Student: A tryptophan sits on a strand in this site, beside valines and phenylalanines. The target is an ester cyclase from Actinomycetes: MTSEQTTKDSANVHVVRRFIDEVVNGGKTELIEELWHADLVWEGGSLGEQKGIDAYKKMMGGGGGTNRWIGLHLVVHDTFESGDQVVVTFTNSGQRKGRLFGIFPFTSKRGSWNGVGVYTLRDGKIARGWFVEDVVAMLRSLGAAGALNMITSGGK

The starting design is a 68-residue minibinder: MSPKIRRVNEEMLREDRRILRTTEERIEHLQANDGFSEEAKRKLLRVKRRFARNDRKLIREIERALAQ

How do they meet?

Tutor: The binder's two helices and connecting loop lie across the target, with the binder's R26 and L30 against that tryptophan, W130. All structures and binding outcomes here are predictions, with no measured affinities behind them. Each trial mutates the parent sequence, the best binder so far.

Student: What does F36M do in the binder's loop?

Tutor: It is predicted to weaken binding. F36 rests against the target's F80, E81, S82 and V87, while the variant cannot be placed reliably. A flat ring probably covers this patch better than a flexible methionine.

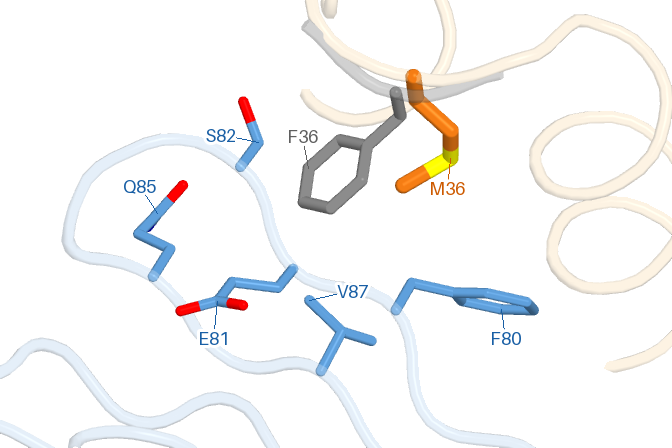
F36M near target F80, S82 and V87, with the old side chain gray, the new one orange and target residues blue. Each close-up shows one of several predicted models, with close polar atoms joined by dashes; the text goes by what most predictions agree on, which may be fewer bonds.

Student: And A40G with L58F, in helix 2?

Tutor: Computed binding goes down. A40 touches the target's F80 and L58 its V136, but the new arrangement is uncertain. Glycine may loosen the helix, or phenylalanine may crowd the interface.

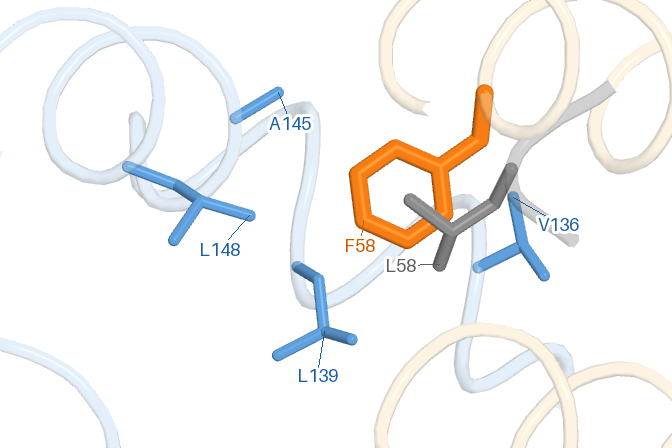
L58F near target V136, L139 and L148.

Student: What about R26G in helix 1?

Tutor: It comes out behind in the prediction, with no dependable binding mode. R26 forms a salt bridge with the target's E43 and lies against W130 and V132. Glycine offers neither the charge nor the long chain, which likely explains the loss.

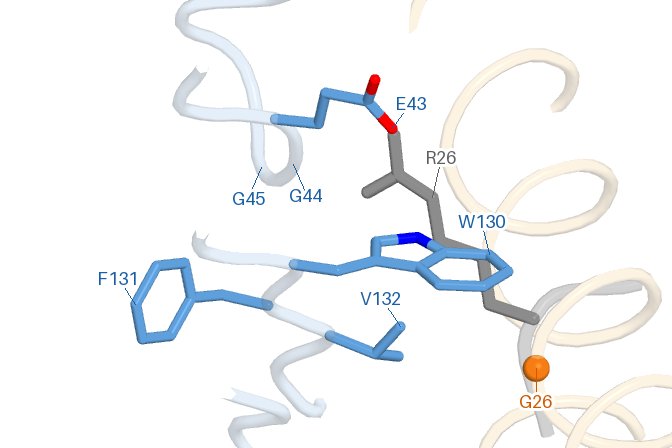
R26G near target E43, W130 and V132.

Student: Suppose we combine V8L in helix 1 with E61K in helix 2.

Tutor: The pair is predicted to bind much more tightly and becomes the parent sequence. V8 only grazes the target's I103, whereas the longer leucine reaches F101, I103 and I151. E61 hardly meets the target's R140; K61 brings a like charge near it, but hydrogen-bonds to N149 and touches T152. Either mutation, or both, could supply the gain.

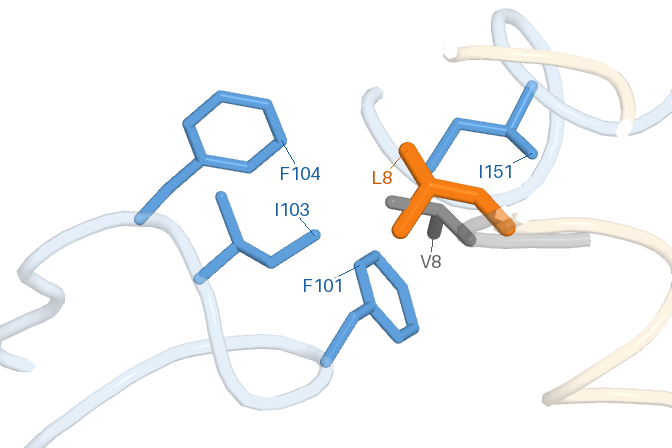
V8L near target F101, I103 and I151.

Student: How do M12Q and E39K fare?

Tutor: Computed binding drops sharply, and the complex is unresolved. M12, in helix 1, now sits against the target's F101 and I151, greasy neighbours that may not suit a polar amide. E39 in helix 2 has no lasting target contact, though its charge reversal could still contribute.

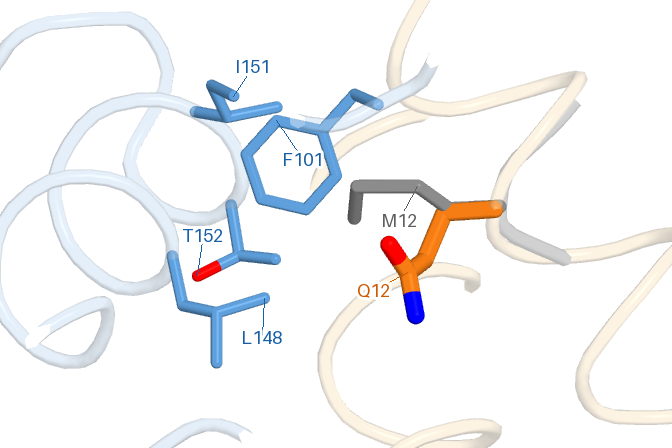
M12Q near target F101, L148 and I151.

Student: And the nonpolar pair M12V and L58I?

Tutor: They are predicted to be strongly deleterious. The parent's contacts, M12 with the target's F101 and I151 and L58 with its V136, give way to an uncertain placement. Both replacements branch close to the backbone, which may suit the helices or the packing poorly.

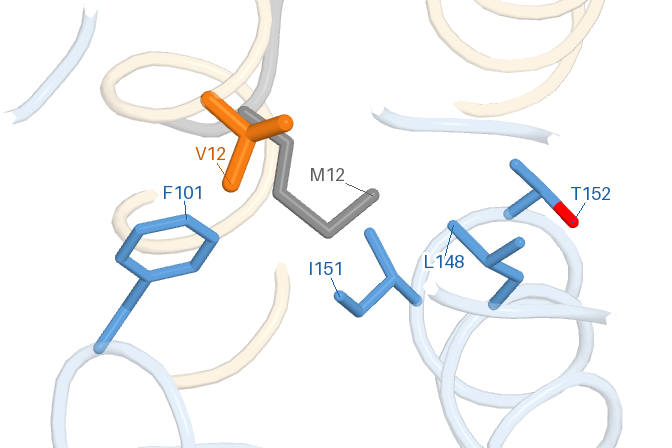
M12V near target F101, L148 and I151.

Student: What happens with N54R and L58T in helix 2?

Tutor: This variant is predicted to bind far more weakly and has no trustworthy pose. N54 hydrogen-bonds to the target's D134, and both original residues touch V136. Arginine may be too long despite its complementary charge, or threonine too small and polar.

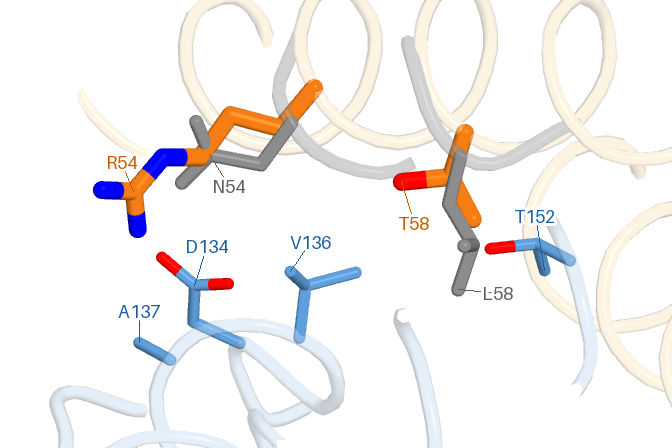
N54R and L58T near target D134 and V136.

Student: What about A65R, near the end of that helix?

Tutor: It falls far behind in the prediction. A65 nestles against the target's T152, and with arginine the binder finds no clear seat. Space there may be limited.

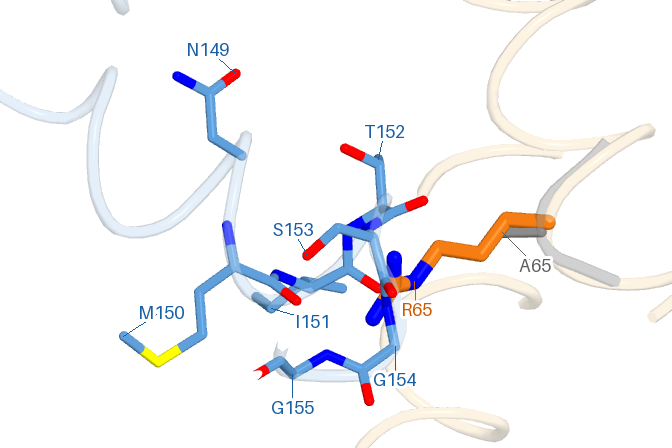
A65R near target I151, T152 and S153.

Student: Take L8F with I27T, both in helix 1.

Tutor: Together they are predicted to weaken binding greatly, leaving the docking uncertain. L8 fits against the target's F101, I103 and I151, where a ring could be too bulky. I27 covers the target's V132, and threonine offers less nonpolar surface. The two effects cannot be separated.

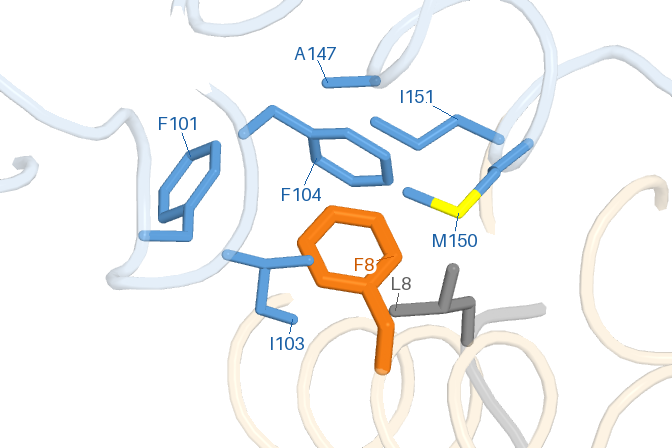
L8F near target F101, I103 and I151.

Student: And I19K in helix 1 with F51N in helix 2?

Tutor: Computed binding goes down steeply, with no settled complex. I19 touches the target's V135, while F51 spreads over N114, G115, V132, E133 and D134. Replacing both with polar residues plausibly costs buried surface, although neither is tested alone.

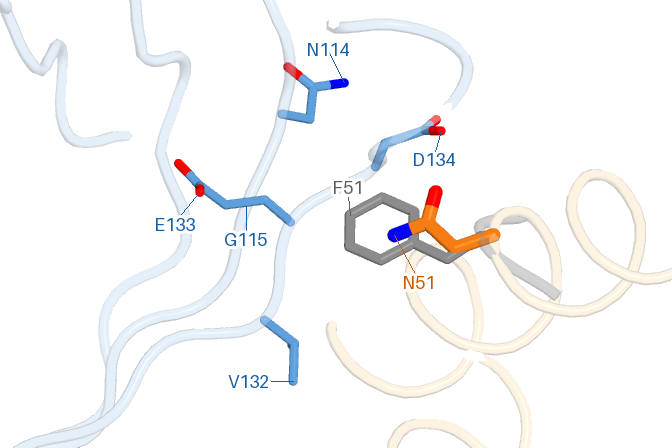
F51N near target N114, G115, V132 and D134.

Student: What of F36V with L44N?

Tutor: The variant is predicted to bind much more weakly, and its position is unclear. F36 and helix 2's L44 both lean on the target's F80. Valine, like methionine earlier, lacks the ring, and asparagine adds polarity, so either could spoil that cluster.

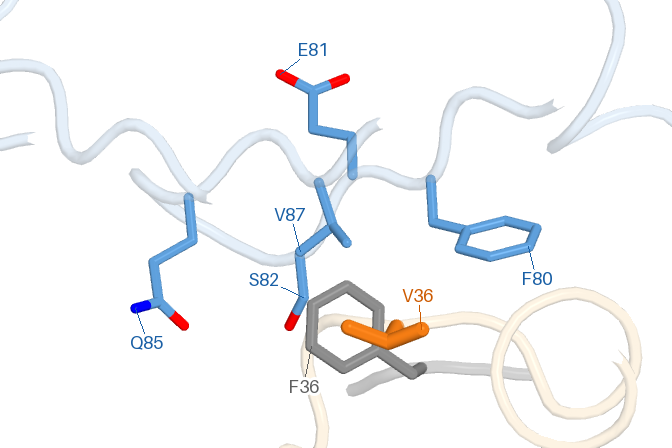
F36V near target F80, S82 and V87.

Student: And L44W alone?

Tutor: It is predicted to be highly deleterious. Leucine touches the target's F80, but no convincing complex emerges with tryptophan. The large double ring may not fit against the strands.

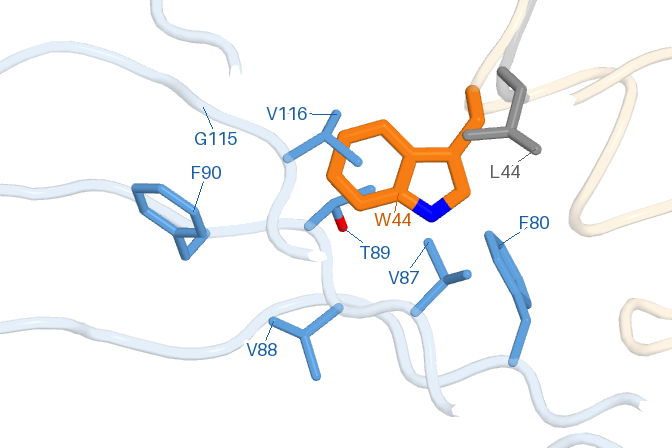
L44W near target F80, V87 and V116.

Student: How does M12L compare?

Tutor: It comes out ahead in the prediction and is carried forward. Position 12 trades the target's F101 and I151 for F104. Elsewhere, the binder's R26 gains a hydrogen bond to the backbone of G44 and its L58 reaches L148, while its T23 leaves V132. Leucine is nonpolar, unlike glutamine, and longer than valine, and may settle the helix better than methionine.

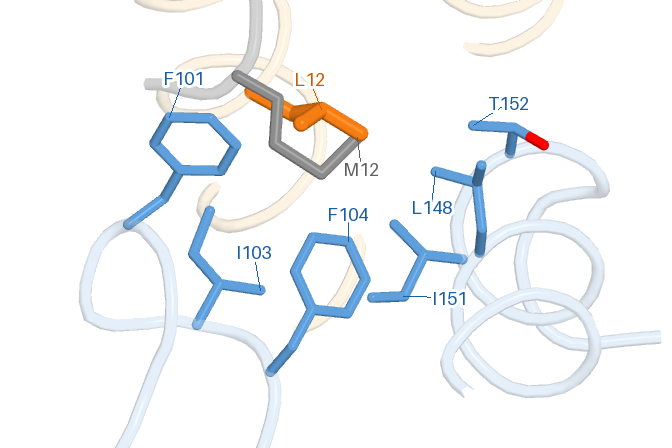
M12L near target F101, F104 and I151.

Student: What does L44I do?

Tutor: Computed binding goes down a long way. In this parent sequence L44 touches the target's V116; isoleucine meets V87 instead, and the binder shifts. Its R26 loses contact with V132 and hydrogen bonds to the backbones of G44 and F131. With asparagine and tryptophan also in weaker-ranked designs, leucine's exact shape seems to matter.

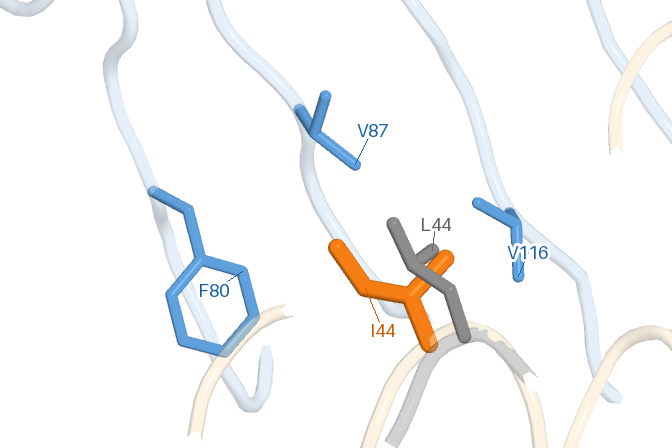
L44I near target F80, V87 and V116.

Student: And D16F in helix 1 with V47R in helix 2?

Tutor: They are predicted to strengthen binding, and both are kept. D16 has no stable partner, whereas F16 lies on the target's nonpolar V135, V136 and L139. V47 touches only the target's V116; R47 extends along T89, N114 and V116 and hydrogen-bonds to the backbones of F90 and G115. The binder's I62 also gains contact with T152, while its K61 loses the hydrogen bond to N149. Both mutations look useful, but their shares are unknown.

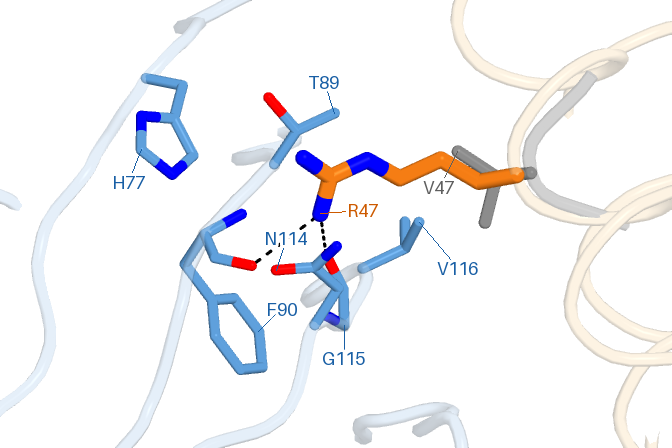
V47R near target T89, F90, G115 and V116.

Student: What about A40E?

Tutor: It comes out far behind in the prediction, without a reliable pose. A40 sits against the target's F80, where a longer, charged side chain probably fits poorly. Together with the glycine variant, this suggests a preference for a small nonpolar side chain.

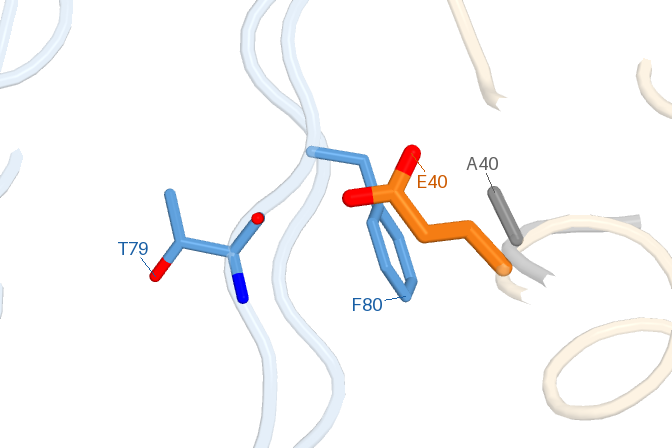
A40E near target T79 and F80.

Student: Which design is best overall?

Tutor: The one carrying V8L, M12L, D16F, V47R and E61K. It has a confidently modelled interface and is predicted to bind much more tightly than the start: MSPKIRRLNEELLREFRRILRTTEERIEHLQANDGFSEEAKRKLLRRKRRFARNDRKLIRKIERALAQ

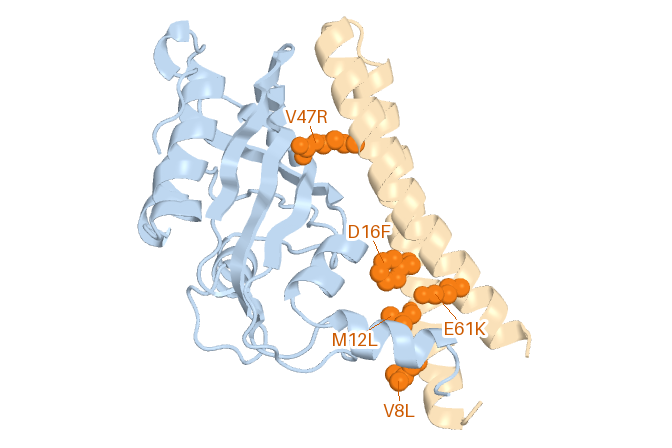
The final complex, with the target pale blue, the binder pale orange and side chains that differ from the start as orange spheres.

Student: So what does this target want from a binder?

Tutor: The predictions favor nonpolar coverage with well-placed polar anchors. On helix 1, that means leucines at 8 and 12 for the target's patch around I103, and F16 and I19 over its V135. The binder's F36 and small A40 suit the target's F80, with leucine at 44 against V116. The binder's I27 and F51 cover V132, and its L58 covers V136.

For anchors, the favored design has arginines at 26 and 47 reaching target backbone, N54 bonding to the target's D134, and K61 beside its T152. Support is firmest at 12, 26, 36, 40, 44 and 65, where mutations appear singly. The predictions argue against removing the ring at 36 or the arginine at 26, putting long charged side chains at 40 or 65, and reshaping the leucine at 44, even to isoleucine.